# Working Through Mutations at a Helical Interface on a DUF4258 Domain

The target is a DUF4258 domain-containing protein from Bdellovibrionota, and the binder is a 91-residue helical minibinder.

Target sequence: MRREYQIKELRINGKVINKVIIDEHVDKHVDHIDDSLVLKIVTLLDGRDFTPIRNQDGFNYFATNINYECKCYKLVWLLENDYFYIGVITLFRDRRLE

Starting binder sequence: HRRLTDEEVRREFAELLEEAARRFSELIEEREGAPLEEVKAGFFRLALRILAEGTRRANEIANTDAQFLAFLLGFFHLSKAFRAEIRRRFQ

Backbone model:
């Protein structure tokens, strides 16, 4: 089941974002990754510009390494053209980057 | 551990997805006659387990984030196809 959250307004790639949609495959019962952590990591994108790694079917896809509480996470996410949400595809800790 | 070439990475990802497809097919065959909602729930739990395993492996071997994303999108395409198959076969 997809999960939707309203968030404080973020600016990403010059676009105003106020909703997070978490893919149903992001399992909140695995490896200490829960939705509150996902939302916190997403807020760290605020005020930044990113280069998509793929453009397809009206979606721009991104992968971003984010340091939070002395751990390095990889966030894979998307923006849909003409919409004001961020889609989260996966989030995991990547110890190779630490 | 030596880094894999881009061709070797593509082959490894294909093998991961083929194994996932085999496990999904096996689940469908094992659940013949079961209620649709039961099969959907079992499929989703299996898909989550396979994705967690595959994501860790794919991230370890990918040479670029674009390759890693390609694995994820390939898995989601496969998952979507099997979900549609389940809707057709079960009531």
């Amino acid at each position: 089941m997809r999960r939707e959250y309203q968030i404080k307004e973020l600016r990403i790639n010059g676009k105003v974002i106020n909703k997070v949609i978490i893919d149903e495959h992001v399992d909140k019962h695995v490896d200490h990754i829960d939705d509150s952590l996902v939302l916190k990591i997403v807020t760290l994108l605020d005020g930044r510009d990113f280069t998509p790694i793929r453009n397809q079917d009206g979606f721009n896809y991104f992968a971003t390494n984010i340091n939070y509480e002395c751990k390095c996470y990889k966030l894979v996410w998307l923006l849909e053209n003409d919409y004001f949400y961020i889609g989260v595809i996966t989030l995991f800790r990547d110890r190779r980057l630490e | 551990h030596r880094r894999l070439t881009d061709e070797e990475v593509r082959r490894e990802f294909a093998e991961l997805l083929e194994e996932a497809a085999r496990r999904f097919s096996e689940l469908i065959e094992e659940r013949e006659g079961a209620p649709l909602e039961e099969v959907k729930a079992g499929f989703f739990r299996l898909a989550l387990r396979i994705l967690a395993e595959g994501t860790r492996r794919a991230n370890e071997i990918a040479n670029t984030d674009a390759q890693f994303l390609a694995f994820l999108l390939g898995f989601f395409h496969l998952s979507k196809a099997f979900r549609a198959e389940i809707r057709r076969r079960f009531q």

The structures and binding effects here are all computed, not measured, and any of them could be wrong.

The target's site mixes strands and loops. The strands offer nonpolar and aromatic side chains (I53, Y61, A63, V76, I89, F92) among basic ones (R54, K74, R93). The loops carry acidic residues (D23, E24, D27, D94), basic ones (R95, R96) and H25.

The binder meets this surface with helices 2 and 3. On helix 2, F44 lies against target E24, L48 and L51 sit at H25, and T55 and N59 reach F92. N59 also hydrogen-bonds to D94 and R96. On helix 3, D65 pairs its charge with K74, F68, L69, L72, L73 and F76 cover the strands, and R83 forms a salt bridge with E24.

Each variant below starts from the best design so far and is compared with it.

## 1. L69I, A70M, F76Y

Problem: Could L69I, A70M and F76Y together boost the binder's avidity for the target?

Solution: No, the variant likely binds far less well, so the starting design remains the best design so far. Binder L69 touches target I53, R54 and Y61; I69 keeps I53 and Y61 but trades R54 for V76. M70, like A70, only grazes R54. Y76 holds F76's contacts with H25 and I89 and adds a hydrogen bond to the backbone of I89. With so much retained, the contacts don't explain so large a predicted loss.

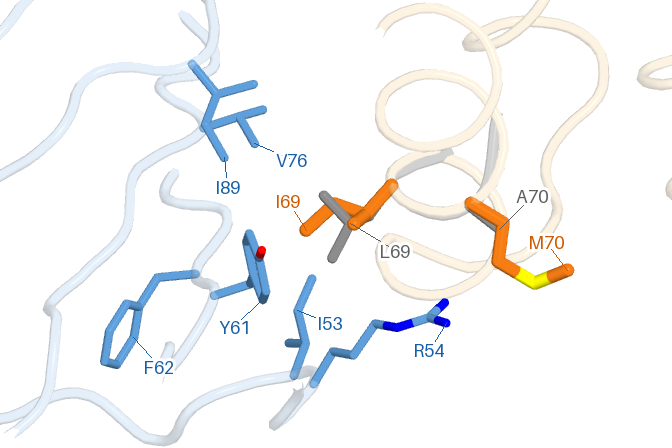
Close-up of L69I and A70M near target I53, R54 and Y61, with the old side chains in gray, the new ones in orange and the target's residues in blue. Throughout, dashed lines are the polar contacts of just the one model drawn; some don't hold up in repeat predictions, and the text doesn't count them.

## 2. F44N, D65F, A66V

Problem: Where does the variant with F44N, D65F and A66V land relative to the best design so far?

Solution: Far below it, by prediction, and the starting design stays in place. F44 rests on target E24, D65 touches I53 and A63 while pairing with K74, and A66 lies at the edge of I53. The model finds no reliable placement for the variant, so its new contacts can't be read. One plausible factor is that phenylalanine at 65 has no charge to offer the basic K74.

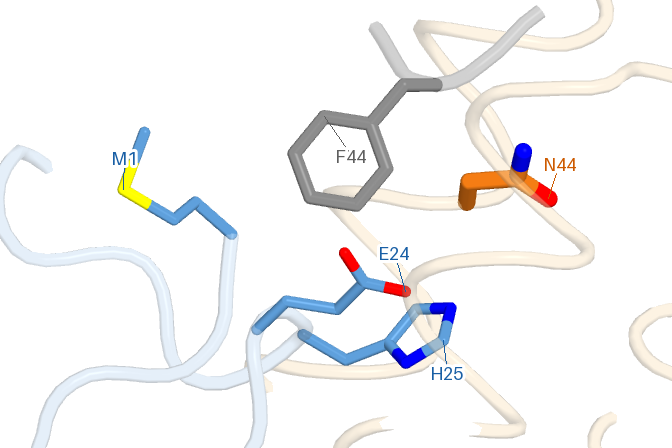
Close-up of F44N near target M1, E24 and H25, with the variant laid onto the earlier design's pose.

## 3. N59R, F68Y, R83M

Problem: Do N59R, F68Y and R83M improve complementarity at the interface with the target?

Solution: No, predicted binding worsens greatly, and the three mutations are dropped. N59 lies against target F92 and hydrogen-bonds to D94 and R96, F68 covers K74, V76 and F92, and R83 pairs with E24. The variant's own pose is too uncertain to show what replaces these contacts. Methionine at 83 is uncharged and can't form the salt bridge with E24, which may contribute.

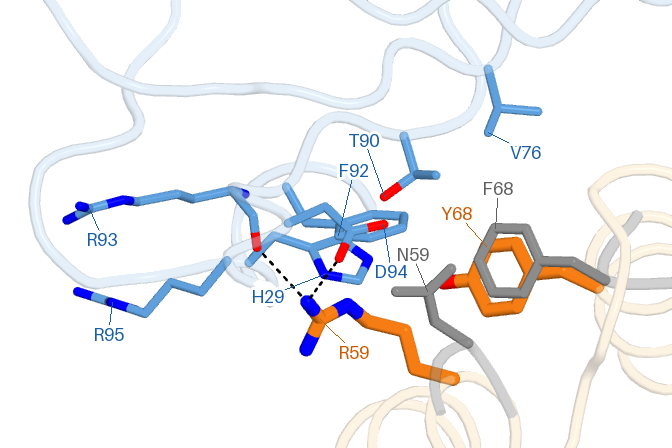
Close-up of N59R and F68Y near target V76, F92, D94 and R95.

## 4. F44Y, D65S, F68Y

Problem: Could F44Y, D65S and F68Y raise the binder's avidity for the target?

Solution: No, they likely reduce it by a wide margin, so the starting design is kept. In that design F44 meets target E24, D65 pairs with K74 beside I53 and A63, and F68 spans K74, V76 and F92. None of the replacements can be placed with confidence. Serine is polar but uncharged, so losing the attraction to K74 is a reasonable suspect, though the two tyrosines can't be ruled out.

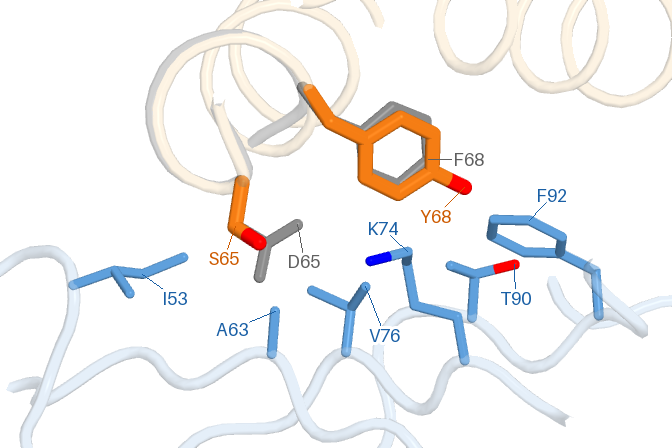
Close-up of F68Y and D65S near target K74, V76 and F92, with the variant laid onto the earlier design's pose.

## 5. L51I, F68N, L73T

Problem: Where does the variant carrying L51I, F68N and L73T land relative to the best design so far?

Solution: Well below it, according to the prediction, and nothing is carried forward. L51 sits on target H25, F68 on K74, V76 and F92, and L73 on R54. The modelled pose of the variant is unreliable, so the fate of these contacts is unknown. Asparagine is small and polar, and it probably makes a poor partner for nonpolar V76 and F92.

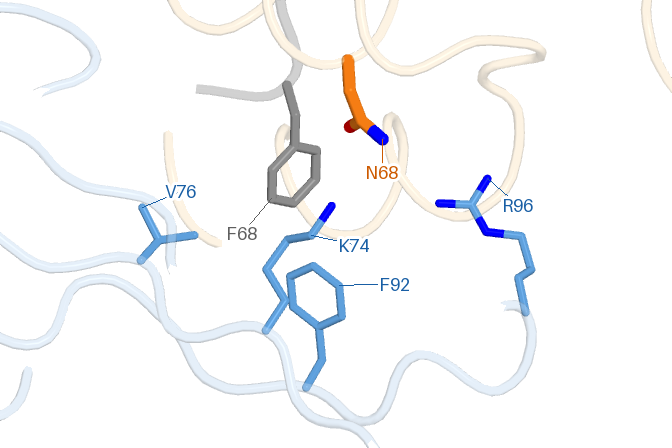
Close-up of F68N near target K74, V76, F92 and R96.

## 6. L51N, D65T, F75L

Problem: Do L51N, D65T and F75L make the binder more complementary to the target?

Solution: No, predicted binding is much worse, and the starting design still leads. L51 covers target H25, F75 only brushes that same histidine, and D65 forms its salt bridge with K74 while touching I53 and A63. The model gives no dependable position for the new side chains. Threonine can't supply the negative charge that faces K74, a likely part of the loss.

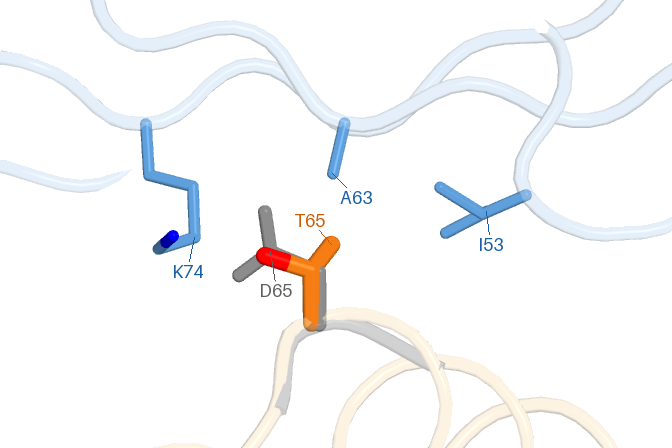
Close-up of D65T near target I53, A63 and K74, with the variant laid onto the earlier design's pose.

## 7. R3Y, R56T, S79D

Problem: Could R3Y, R56T and S79D strengthen the binder's avidity for the target?

Solution: No, a large loss is predicted, and the starting design is retained. This is surprising from the contacts alone: binder R3 and R56 have no lasting contact with the target, and S79 only skims H25. The variant has no trustworthy modelled pose either, so the contacts leave the result unexplained.

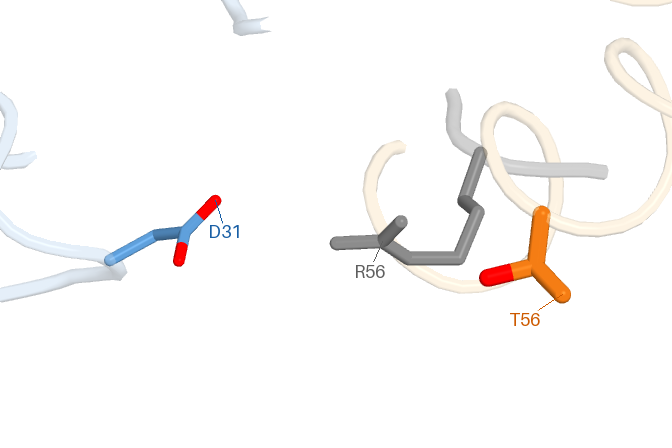
Close-up of R56T near target D31, with the variant laid onto the earlier design's pose.

## 8. R49A, N59H, R83M

Problem: Where does the variant with R49A, N59H and R83M land relative to the best design so far?

Solution: Below it, by a plain but not extreme predicted margin, so the starting design holds its place. R49 has no lasting contact before or after. H59 keeps N59's contact with target F92 and its hydrogen bonds to D94 and R96, and also lies against those two residues. M83, however, touches nothing steadily where R83 paired with E24, and the unmutated F68 loses K74. The missing salt bridge may outweigh what histidine adds.

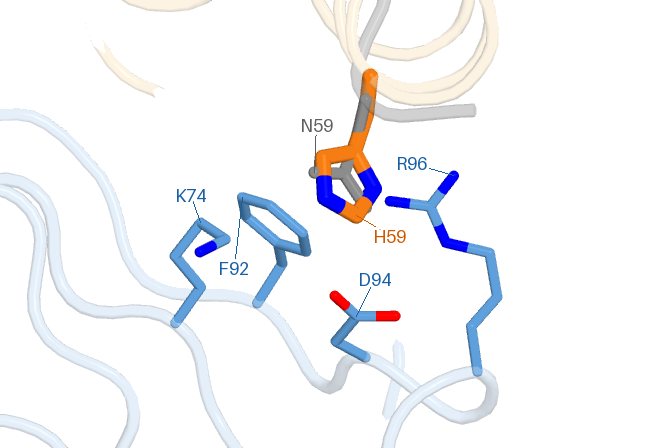
Close-up of N59H near target K74, F92, D94 and R96.

## 9. R3Y, E60L, D65I

Problem: Do R3Y, E60L and D65I improve complementarity at the interface with the target?

Solution: No, predicted binding drops sharply, and the starting design goes forward unchanged. R3 has no steady partner, E60 hydrogen-bonds to target R96 through its own backbone, and D65 pairs with K74 beside I53 and A63. The new arrangement can't be modelled confidently. Isoleucine might suit I53 and A63, but it leaves K74 without its opposite charge, which may matter more.

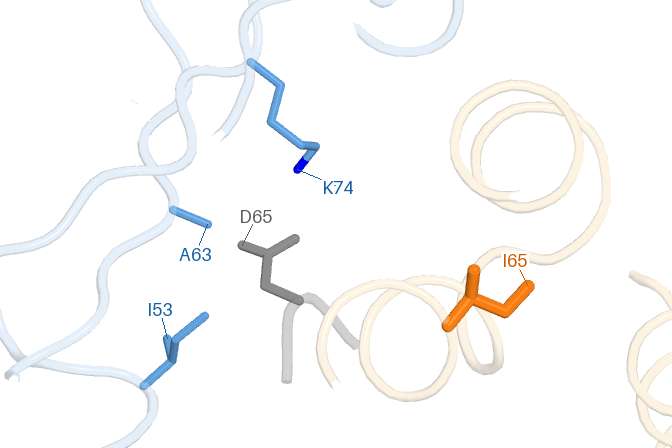
Close-up of D65I near target I53, A63 and K74, with the variant laid onto the earlier design's pose.

## 10. R56E, F68L, K80R

Problem: Could R56E, F68L and K80R boost the binder's avidity for the target?

Solution: Yes, they likely do, and this variant becomes the best design so far, with all three mutations carried forward. Positions 56 and 80 have no steady target contact before or after. L68 keeps F68's contacts with target K74 and F92 but gives up V76. Leucine is still nonpolar, which fits its place at F92, but the contacts don't account for the gain, and no single mutation can claim it.

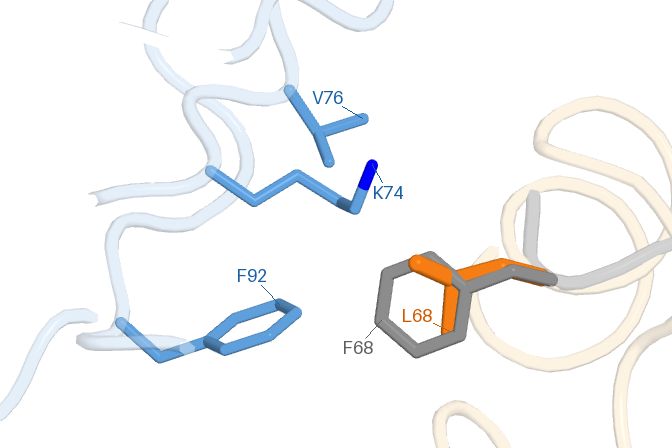
Close-up of F68L near target K74, V76 and F92.

## 11. L48I, L72A, F76L

Problem: Where does the variant with L48I, L72A and F76L land relative to the best design so far?

Solution: Far below it, by prediction, so the design with E56, L68 and R80 remains the reference. I48 keeps L48's contacts with target H25 and D27. A72 loses V76 and merely grazes I89, while L76 holds H25 but lets go of I89. F75 gains contact with H25, and E56 now sits near D31, a like charge. The smaller side chains at 72 and 76 probably cover the nonpolar strands less well.

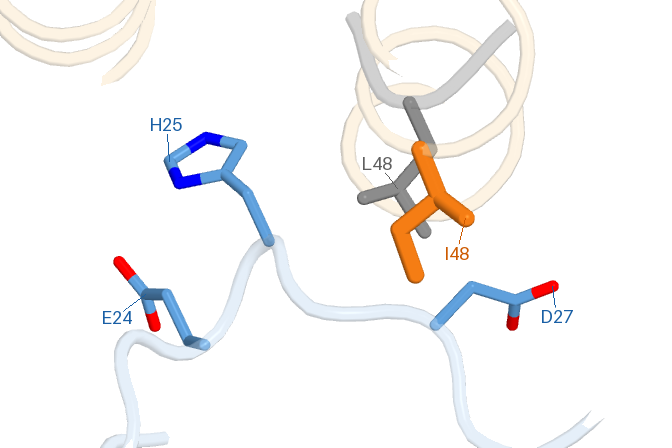
Close-up of L48I near target E24, H25 and D27.

## 12. N59D, L73K, F75A

Problem: Do N59D, L73K and F75A improve complementarity at the interface with the target?

Solution: No, binding is predicted to be far worse, and the best design so far is unchanged. In it, N59 touches target F92 and hydrogen-bonds to D94, with its backbone bonding to R96; L73 lies on R54 and Y61, and F75 skims H25. The variant's pose is not dependable. Aspartate brings a negative charge toward D94, and lysine a positive one toward R54, so repulsion is a plausible cause.

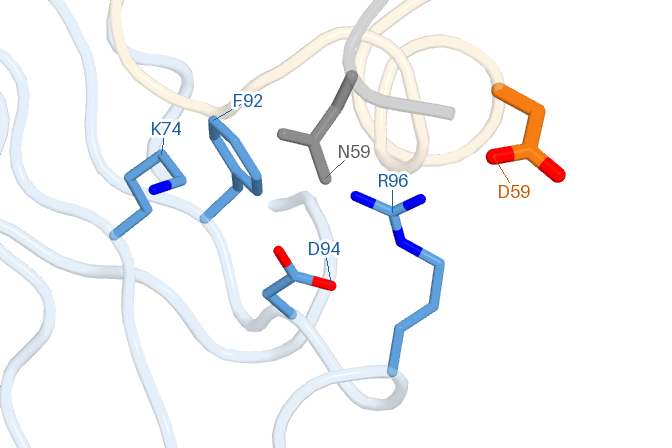
Close-up of N59D near target K74, F92, D94 and R96, with the variant laid onto the earlier design's pose.

## 13. F44L, L72P, L73F

Problem: Could F44L, L72P and L73F increase the binder's avidity for the target?

Solution: No, they likely cut it heavily, and none is kept. L44 leaves target E24 and only grazes M1. P72 has no steady contact where L72 covered V76. F73 keeps L73's hold on R54 and Y61. Proline disfavors the middle of a helix, so L72P may disturb helix 3 as well as lose V76.

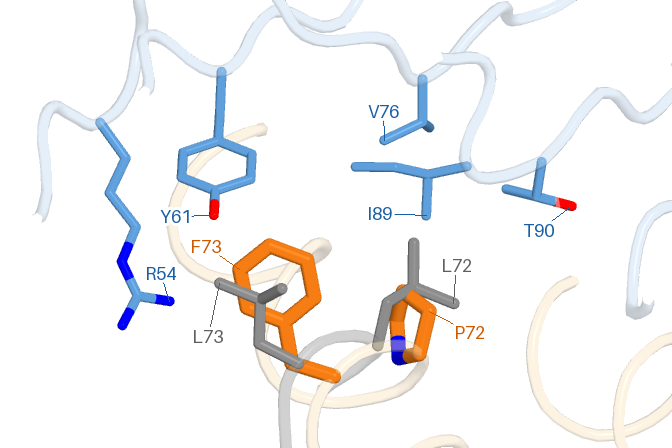
Close-up of L73F and L72P near target R54, Y61, V76 and I89.

## 14. F44V, L72E, L73V

Problem: Where does the variant with F44V, L72E and L73V land relative to the best design so far?

Solution: Far below it in the prediction, so that design stands. There, F44 rests on target E24, L72 on V76, and L73 on R54 and Y61. The model can't settle where the replacements go. Glutamate at 72 would bring a charge to nonpolar V76, a poor match that may explain part of the loss.

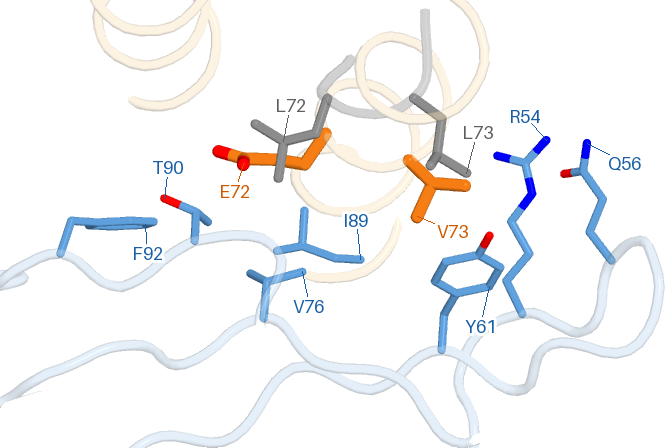
Close-up of L73V and L72E near target R54, Y61, V76 and I89.

## 15. L72M, F76L, S79Q

Problem: Do L72M, F76L and S79Q improve complementarity at the interface with the target?

Solution: No, predicted binding worsens by a large margin, and the mutations are set aside. M72 exchanges target V76 for I89 and T90. L76 keeps H25 but loses I89, and Q79 settles on H25, which S79 only skimmed. The loss of an aromatic ring at 76 may hurt, but these mixed exchanges don't fully explain the size of the drop.

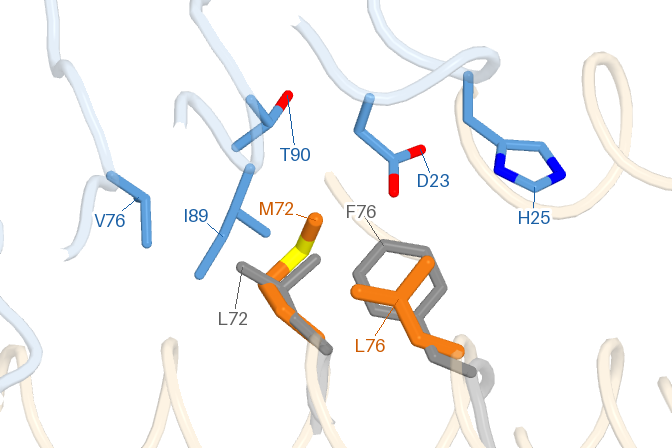
Close-up of F76L and L72M near target H25, V76, I89 and T90.

## 16. R3I, L69F, F76Q

Problem: Could R3I, L69F and F76Q boost the binder's avidity for the target?

Solution: No, a severe loss is predicted, and the best design so far keeps its place. R3 lies near target R96, a like charge that isoleucine would remove. L69 covers I53, R54 and Y61, and F76 meets H25 and I89. No reliable pose shows what the new side chains do. Glutamine is polar and lacks an aromatic ring, so it probably suits nonpolar I89 poorly.

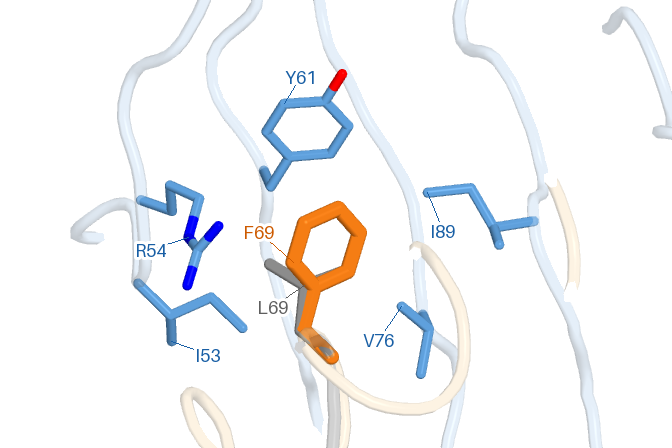
Close-up of L69F near target I53, R54, Y61 and V76.

## 17. L48A, T55A, A66E

Problem: Where does the variant with L48A, T55A and A66E land relative to the best design so far?

Solution: Above it, by prediction, and it becomes the best design so far, with all three mutations carried forward. A48 gives up target H25 but keeps D27, and A55 stays on F92. E66 forms a salt bridge with R54, which A66 didn't reach. Elsewhere, E56 pairs with R95 and N59 gains contact and a hydrogen bond with K74, while L68 loses K74 and L73 loses R54. The new pairings of opposite charge may drive the gain, but the three mutations aren't separated.

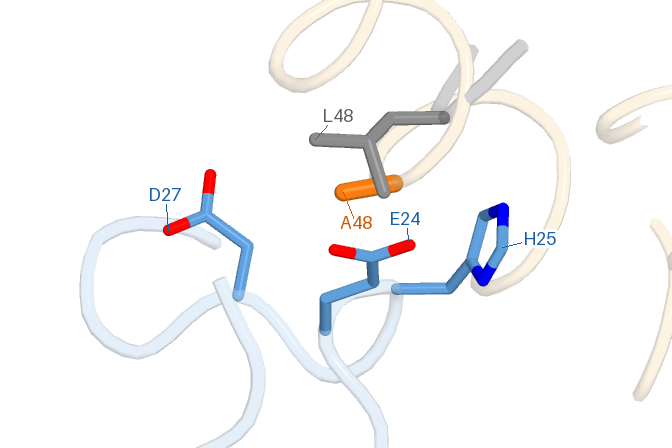
Close-up of L48A near target E24, H25 and D27.

## 18. L51I, L68K, L72F

Problem: Do L51I, L68K and L72F improve complementarity at the interface with the target?

Solution: No, binding is predicted to be far worse, and the best design so far is left as it was. In that design L51 sits on target H25, L68 on F92, and L72 on V76 and T90. The variant yields no dependable pose. Lysine at 68 puts a positive charge in a region that already holds K74 and R96, which may be unfavorable.

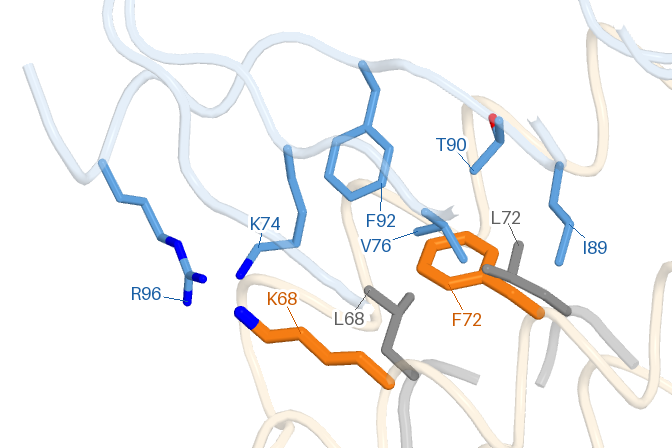
Close-up of L68K and L72F near target K74, V76, T90 and F92.

## The best design overall

The best design overall is the variant with L48A, T55A and A66E, built on R56E, F68L and K80R. It is predicted to bind far better than the starting design, and its modelled interface is confident.

Final binder sequence: HRRLTDEEVRREFAELLEEAARRFSELIEEREGAPLEEVKAGFFRLAARILAEGAERANEIANTDEQLLAFLLGFFHLSRAFRAEIRRRFQ

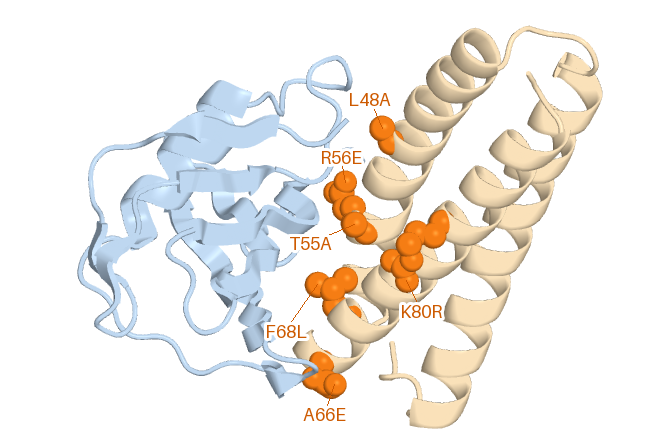
The whole final complex, with the target in pale blue, the binder in pale orange and the side chains that differ from the start as orange spheres.

## What this target wants from a binder

The predictions favor a nonpolar face on helix 3, bordered by well-placed charges. Binder L69 and L72 serve I53, Y61 and V76, and every replacement tried at either position falls in a variant that ranks far lower. F76 is best left as phenylalanine: even tyrosine, which keeps its contacts, appears in a losing variant. Position 68 tolerates leucine, while tyrosine, asparagine and lysine all coincide with large losses.

Charge should answer charge. D65 faces K74, and its four replacements, none of them acidic, all accompany large predicted losses. Glutamates at 66 and 56 pair with R54 and R95 in the best design, and R83 pairs with E24. N59 seems best kept as asparagine, since arginine, histidine and aspartate all fare worse.

On helix 2, F44 and L51 are safest unchanged, while small alanines at 48 and 55 are accepted in the best design. It seems wise to avoid proline within helix 3, charge against the nonpolar strands, and like charges near R54, D94 or R96.

These lessons remain tentative. The mutations always came in threes, so no position's effect is isolated, and some large losses, such as that of R3Y, R56T and S79D, have no explanation in the contacts.